# Fitting a minibinder to thymidine kinase

This site on thymidine kinase poses a mixed chemical problem. Its phenylalanine rings and other nonpolar groups lie among charged side chains and polar loops. A binder must cover the greasy surfaces while compensating for the water it strips from their polar neighbours.

Target sequence: MRPIHSRTKLTPQTLATGSAAVQTADMAKLYFNYSTMNAGKSTVLLQAAHNYSERGMQTYLLTAQFDNRGGEGRIASRIGIGAQADTFALSDDLFRKIEARLAQGPCACVFVDEAQFLSDDQVWQLARAVDDLGVPVMAYGLRVDFMGQLFPGSATLLALADEMREVRTICHCGKKATMVVRLDGNGDVVTGGNQVQIGGNESYVSLCRRHWREAMKDGDATLV

Starting binder: MEKFTQEDLEEFKRLLKKIAKGKATEEDKKRAKELFDKGVEYGDYEDLEIRYFIFYYLWRIQQ

Modelled complex:
């Protein structure tokens, strides 16, 4: 049996049976949240993961392994958020790691810290996990090394990610940014609502403490 | 007690720059490995700069 309009079109049956709804349930995306110097990158990651936890959702945290000893990924050691972090090494198949995690129970999002150190193949494995397993993947990392050269893993993330957001580490006033605010898709500060916690419409802006306090008041940063 | 100091970090960064530019001698590479090993053993992983350069070394040598 072949579809009458097989070239680029869905069949009427896939639309009628809700296959289009499955296709439109493409909330799962690959996100790359990057910074030039990540003084607050892991904090932003952990804050996002905590927002899932506040809603009763489980997450899967991965970070880079720094030698062959394995097993000691601790993104959240300071904050104590949720599940323990796993590590990734260059030899790991991340599709299979994520698949195995999903077999253990629900997982609303996968967070990958130190994503600049992923291999090209591993970034593709993350994209496959998004596409085939239906789980969102939020990668956090640096775009460039300390000499300004693009990490190969970051290059692949920039090429494949569905959404890309810069996490700034310097306040717009020029002072060191020590605080982070979350913005919704309209650029409005999220002060305590749950308006945009899922789906990656959020962006993050690093601010000095003064401007963070102004931004966190109801509109005070825009009026003062 | 042995620690990974700011001086160690600055030396490590200089050596990593040489390695990345293809200008590191064998002595430089050996010293960089010594500082890497020290950083893994004694580095404060809450210090994002120490953590970054430890991971950068691992990534670089696997290139």
């Amino acid at each position: 049996m072949r579809p009458i309009h097989s070239r680029t079109k869905l069949t009427p049956q896939t639309l009628a049976t809700g296959s289009a709804a499955v296709q439109t349930a493409d909330m799962a995306k690959l996100y790359f949240n990057y910074s030039t110097m990540n003084a607050g990158k892991s904090t932003v990651l952990l804050q996002a993961a905590h927002n899932y936890s506040e809603r009763g959702m489980q997450t899967y945290l991965l970070t880079a392994q720094f030698d062959n000893r394995g097993g000691e990924g601790r993104i959240a050691s300071r904050i104590g958020i949720g599940a323990q972090a796993d590590t990734f090494a260059l030899s790991d198949d991340l599709f299979r790691k994520i698949e195995a995690r999903l077999a253990q129970g629900p997982c609303a999002c996968v967070f990958v810290d130190e994503a600049q150190f992923l291999s090209d193949d591993q970034v593709w494995q993350l994209a496959r996990a998004v596409d085939d397993l239906g789980v969102p993947v939020m990668a956090y990392g640096l775009r460039v090394d300390f000499m300004g050269q693009l990490f190969p893993g970051s290059a692949t993330l920039l090429a494949l990610a569905d959404e890309m957001r810069e996490v700034r580490t310097i306040c717009h006033c020029g002072k060191k940014a020590t605080m982070v605010v979350r913005l919704d898709g309209n650029g409005d500060v999220v002060t305590g609502g749950n308006q945009v916690q899922i789906g990656g419409n959020e962006s993050y802006v690093s601010l000095c403490r003064r401007h963070w306090r102004e931004a966190m008041k109801d509109g005070d940063a825009t009026l003062v | 007690m042995e620690k990974f100091t700011q001086e160690d970090l600055e030396e490590f960064k200089r050596l990593l720059k040489k390695i990345a530019k293809g200008k590191a001698t064998e002595e430089d590479k050996k010293r960089a490995k010594e500082l890497f090993d020290k950083g893994v053993e004694y580095g404060d992983y809450e210090d994002l700069e120490i953590r970054y350069f430890i991971f950068y070394y691992l990534w670089r040598i696997q290139q």

The binder had 63 residues, so higher numbers always belong to the target; lower numbers belong to the binder unless marked otherwise. Its third helix supplied most of the starting interface. Each mutant was made from, and compared with, the current lead, initially the starting binder. Every structure and binding outcome here was a computational prediction, with nothing measured in the laboratory.

## 1. K17N, Y45H and Y52S

K17, in helix 1, touched the target's F146 and M147, and loop residue Y45 touched F66. In helix 3, Y52 lay against L142, F146 and F151 and hydrogen-bonded to the F146 backbone. The triple mutant scored below the current lead and could not be placed reliably. Lost nonpolar surface was a plausible cause, though no single substitution could be blamed.

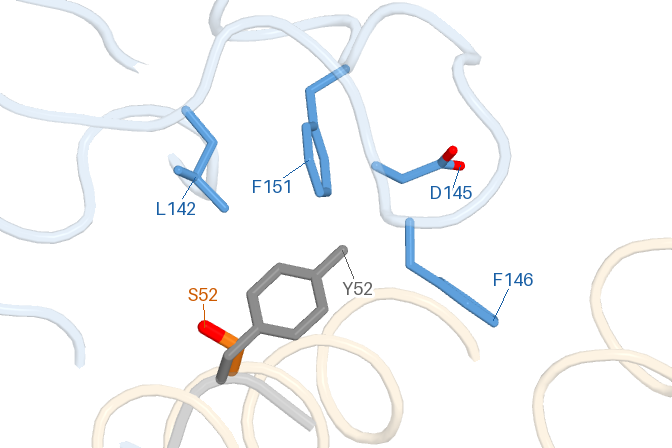
Y52S, overlaid on the earlier pose near L142, F146 and F151, with the old side chain gray, the new one orange and target residues blue. These views use one predicted model apiece and draw its polar contacts as dashes; the text counts only contacts that most of the models share.

## 2. A20I, Y52H and F53N

A20, in helix 1, touched the target's M147, while Y52 and its neighbour F53 both met F146. This combination scored below the current lead, and its placement was uncertain. Thinner aromatic cover over F146 or crowding by isoleucine might have been responsible.

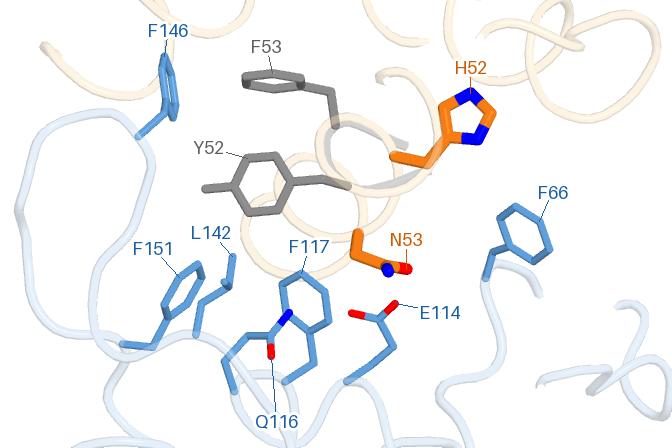
Y52H and F53N, overlaid on the earlier pose near target L142, F146 and F151.

## 3. R60M

R60, in helix 3, had no lasting contact with the target. Methionine scored level with the current lead and was not kept. It found no partner either, suggesting that charge mattered little here, and a lost contact between L58 and D67 carried no evident cost.

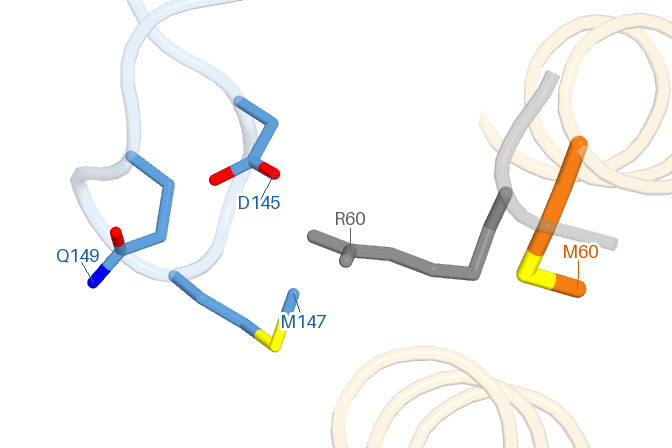
R60M, with target D145, M147 and Q149.

## 4. Q62V

Near the end of helix 3, Q62 rested on the target's L90. The mutant scored about the same, so glutamine stayed. Valine lost that contact and the binder shifted: K21 replaced A20 against M147, and W59 left F151 for A64 and the Q65 backbone. These exchanges may have balanced out.

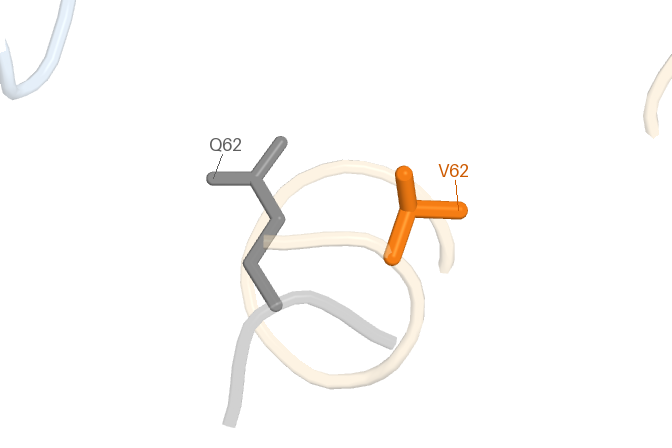
Q62V, with the old binder overlaid on the new pose.

## 5. L16I, E46N and L58Y

L16, in helix 1, grazed the target's F146; loop residue E46 made a backbone hydrogen bond with R78; and L58, in helix 3, touched F66 and D67. The mutant scored on a par with the current lead and was set aside. I16 settled against F146 and Y58 kept leucine's partners, but N46 released R78, perhaps cancelling any gain.

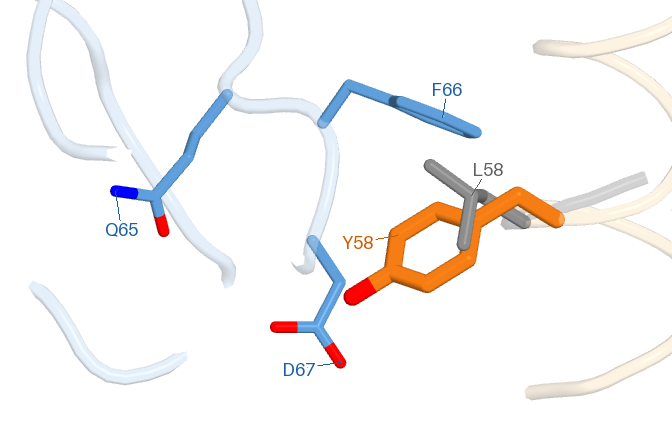
L58Y, with target Q65, F66 and D67.

## 6. Y52M

This substitution changed only Y52, the ring against the target's L142, F146 and F151. Methionine scored below the current lead and gave no dependable bound structure. Nonpolar character alone seemed insufficient: methionine lacks both the flat ring and the hydroxyl suited to bonding with the F146 backbone.

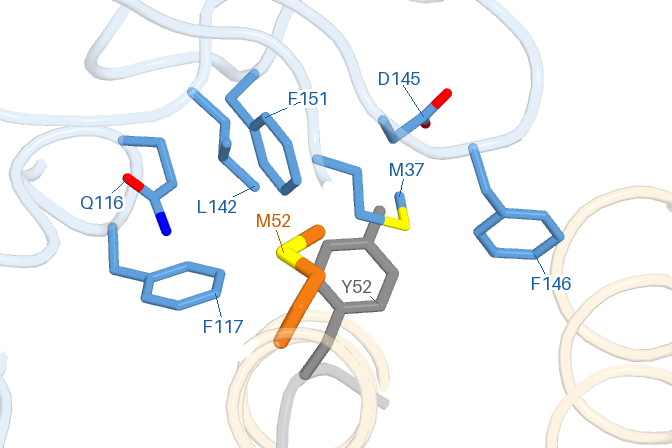
Y52M, with target F117, L142, F146 and F151.

## 7. F55I

F55, midway along helix 3, touched the target's A64, F66, E114 and F117. Isoleucine scored above it, and this mutant became the current lead. I55 kept the nonpolar partners while dropping E114 in this model. A compact, branched side chain probably fitted between the target's rings more comfortably.

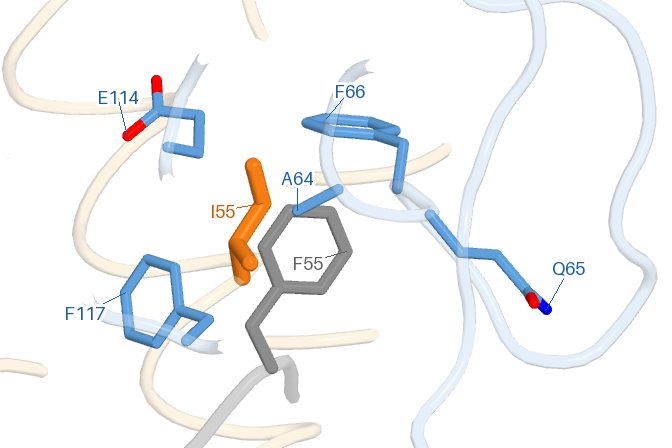
F55I, with target A64, F66, E114 and F117.

## 8. F36H, I54L and L58F

F36, in helix 2, only brushed the target's F66 and D67. In helix 3, I54 touched F66 and L58 touched both. The mutant scored above the current lead, and all three substitutions were carried forward.

H36 hydrogen-bonded to the F66 backbone and leaned on D67, L54 stayed on F66, and F58 spread from Q65 to N68. A polar anchor beside a broad ring plausibly suited this loop, though this comparison could not divide the credit.

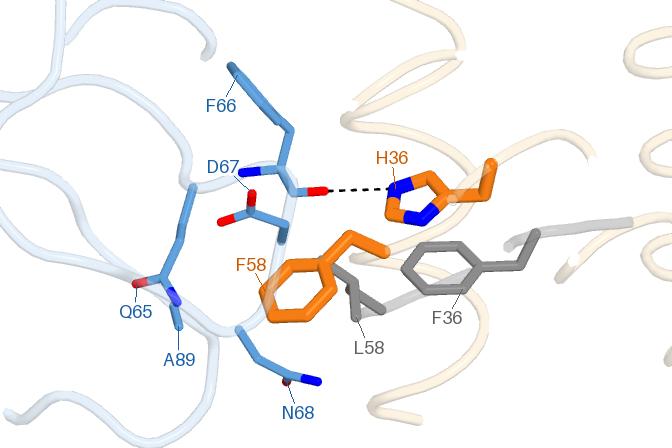
L58F and F36H, with target Q65, F66, D67 and N68.

## 9. D47N

D47, in the loop before helix 3, had no stable target partner. Its neutral counterpart scored alongside the current lead and was not adopted. N47 was equally unengaged, so the charge apparently contributed little in this background.

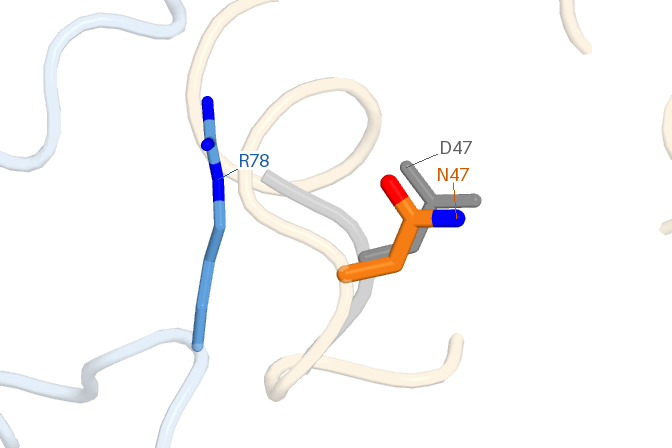
D47N, with target R78.

## 10. Y45T

From the same binder loop, Y45 lay against the target's F66. Threonine scored far below the current lead. It still reached F66, but the binder moved, separating K17 from F146 and W59 from F151 and P152. The larger ring may have propped the binder in its orientation.

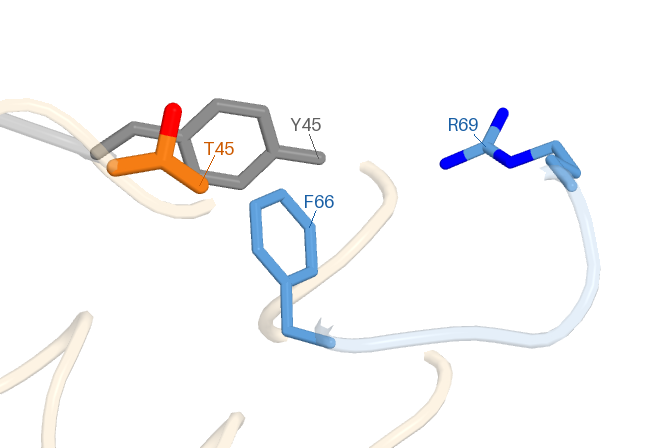
Y45T, with target F66 and R69.

## 11. L48E

At the start of helix 3, L48 rested against the target's R78. Glutamate scored above leucine, making this mutant the current lead. E48 touched target M37 and N38, hydrogen-bonded to the latter's backbone and formed a salt bridge with target K41. Salt bridges also appeared from binder D47 to R78 and binder R51 to E114. A carboxylate likely satisfied polar groups that leucine could not.

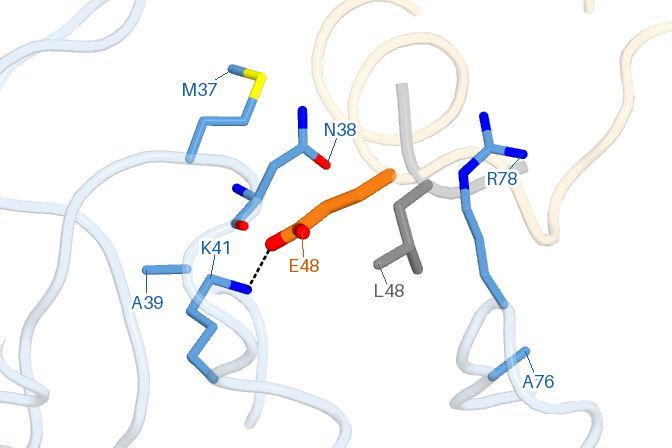
L48E, with target M37, N38, K41 and R78.

## 12. E7N

E7, in helix 1, made only glancing contact with the target's V196. The mutant scored far below the current lead. N7 had no regular partner, while H36 lost D67 and W59 lost F151 and P152. The local contacts did not explain so large a drop.

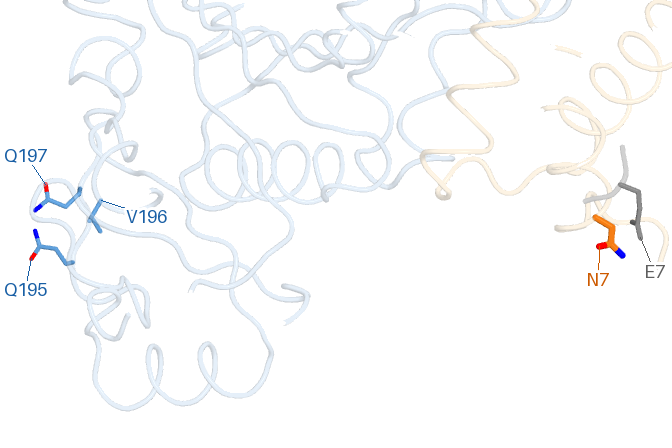
E7N, with target Q195, V196 and Q197.

## 13. E48Q

E48 engaged target M37, N38 and K41; glutamine offered a similar shape without the charge. It scored far below the current lead, and no trustworthy placement emerged. This pointed to the carboxylate, a stronger hydrogen-bond acceptor than an amide and a better match for nearby positive charge.

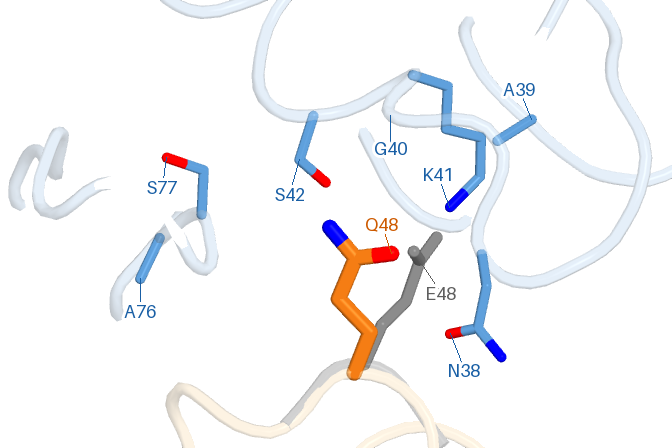
E48Q, with target N38, A39, K41 and S42.

## 14. Y56I, F58M and W59Y

Along helix 3, Y56 touched the target's F117, F146 and F151, F58 covered Q65 through N68, and W59 met L90, F117, F151 and P152. Together the substitutions scored far below the current lead. I56 kept its partners, but M58 lost Q65, Y59 lost F151 and P152, and E48 lost its bridge to target K41. Reduced aromatic surface was a likely collective cause.

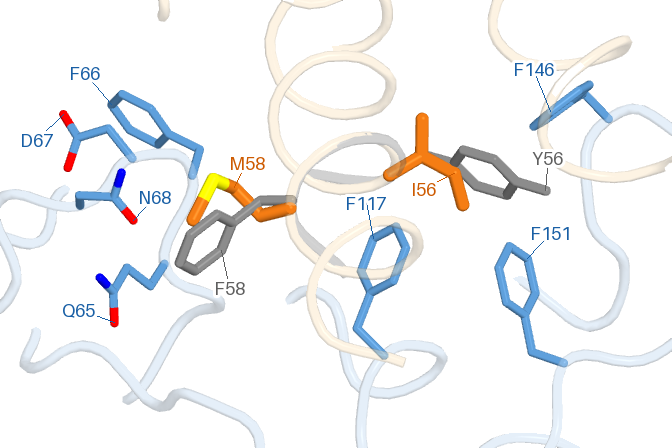
F58M and Y56I, with target Q65, F66, F117, F146 and F151.

## 15. H36F

H36 bonded to the target's F66 backbone and touched D67. Restoring phenylalanine gave a mutant that scored far below the current lead. F36 touched F66, but its ring could not supply the hydrogen bond; the binder shifted and D47 lost its bridge to R78. This single reversal supported a real role for histidine, probably as an anchor.

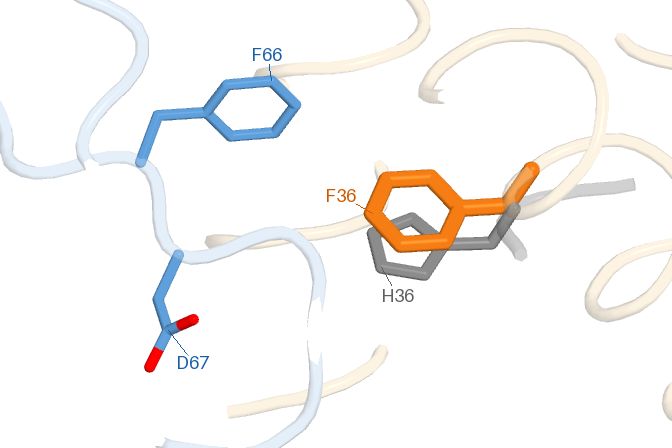
H36F, with target F66 and D67.

## 16. L54I

L54 lay against the target's F66. The original isoleucine scored roughly level with it, and leucine was retained. I54 also met F66, suggesting that either isomer served. The bridge from E48 to target K41 disappeared without evident penalty, so that pairing alone probably did not explain glutamate's value.

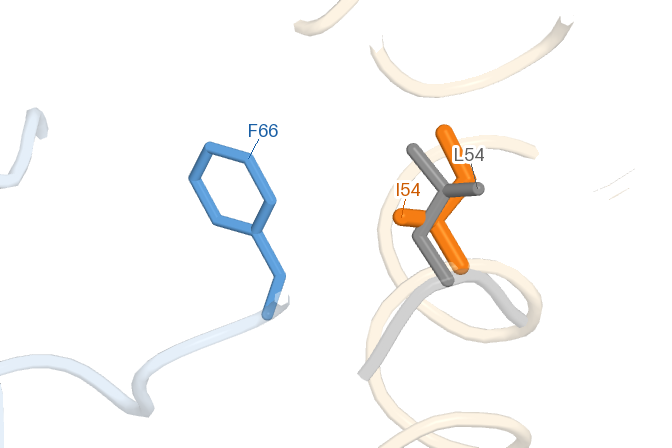
L54I, with target F66.

## 17. Y56F

Y56 sat among the target's F117, F146 and F151. Without its hydroxyl, the mutant scored far below the current lead. F56 kept the same partners, although W59 lost F151 and P152 and H36 lost D67. No hydrogen bond to the target had been seen for the hydroxyl, so its role remained unclear.

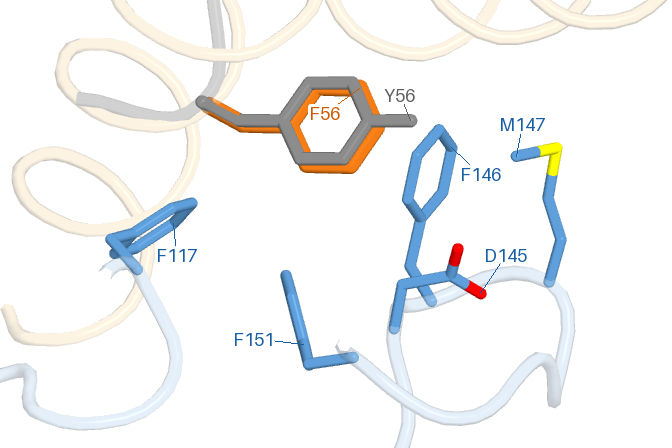
Y56F, with target F117, D145, F146 and F151.

## 18. I55V

In the current lead, I55 touched the target's A64, F66, E114 and F117. Valine, one carbon smaller, scored far below it. V55 missed E114, and E48 lost target M37. Since isoleucine had also lacked the E114 contact in mutant 7, overall fit seemed the better explanation, with valine too small and phenylalanine too bulky.

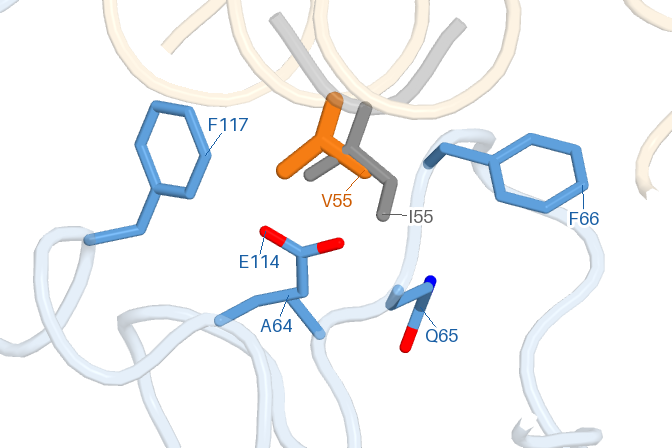
I55V, with target A64, F66, E114 and F117.

## What this target wants

The best design was mutant 11, carrying F36H, L48E, I54L, F55I and L58F. It scored far above the start, with a confidently predicted interface.

Final sequence: MEKFTQEDLEEFKRLLKKIAKGKATEEDKKRAKELHDKGVEYGDYEDEEIRYFLIYYFWRIQQ

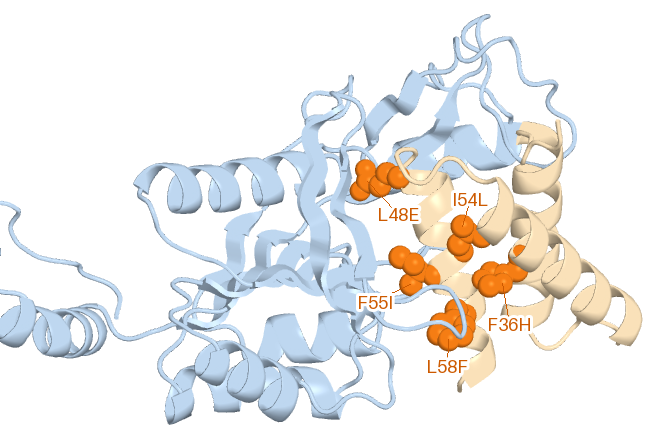
The whole final complex, with the target pale blue, the binder pale orange and side chains that differ from the start as orange spheres.

The predictions favored an aromatic face of Y52, Y56 and W59 over the target patch formed by F117, F146 and F151, with a medium-sized isoleucine at 55. Around the target's F66 loop, they favored hydrogen-bonding histidine at 36 and tyrosine at 45, and accepted leucine or isoleucine at 54. F58 covered that loop broadly but was never tested alone. Near target N38 and K41, they favored negatively charged glutamate at 48.

The modelled results argued against neutralizing E48, replacing H36 with a nonpolar ring, or trimming Y45, Y52, I55 or Y56. Several large drops coincided with W59 leaving both F151 and P152. Positions 47, 60 and 62 tolerated the substitutions tried, but E7N warned against assuming that a residue with little target contact is free to change.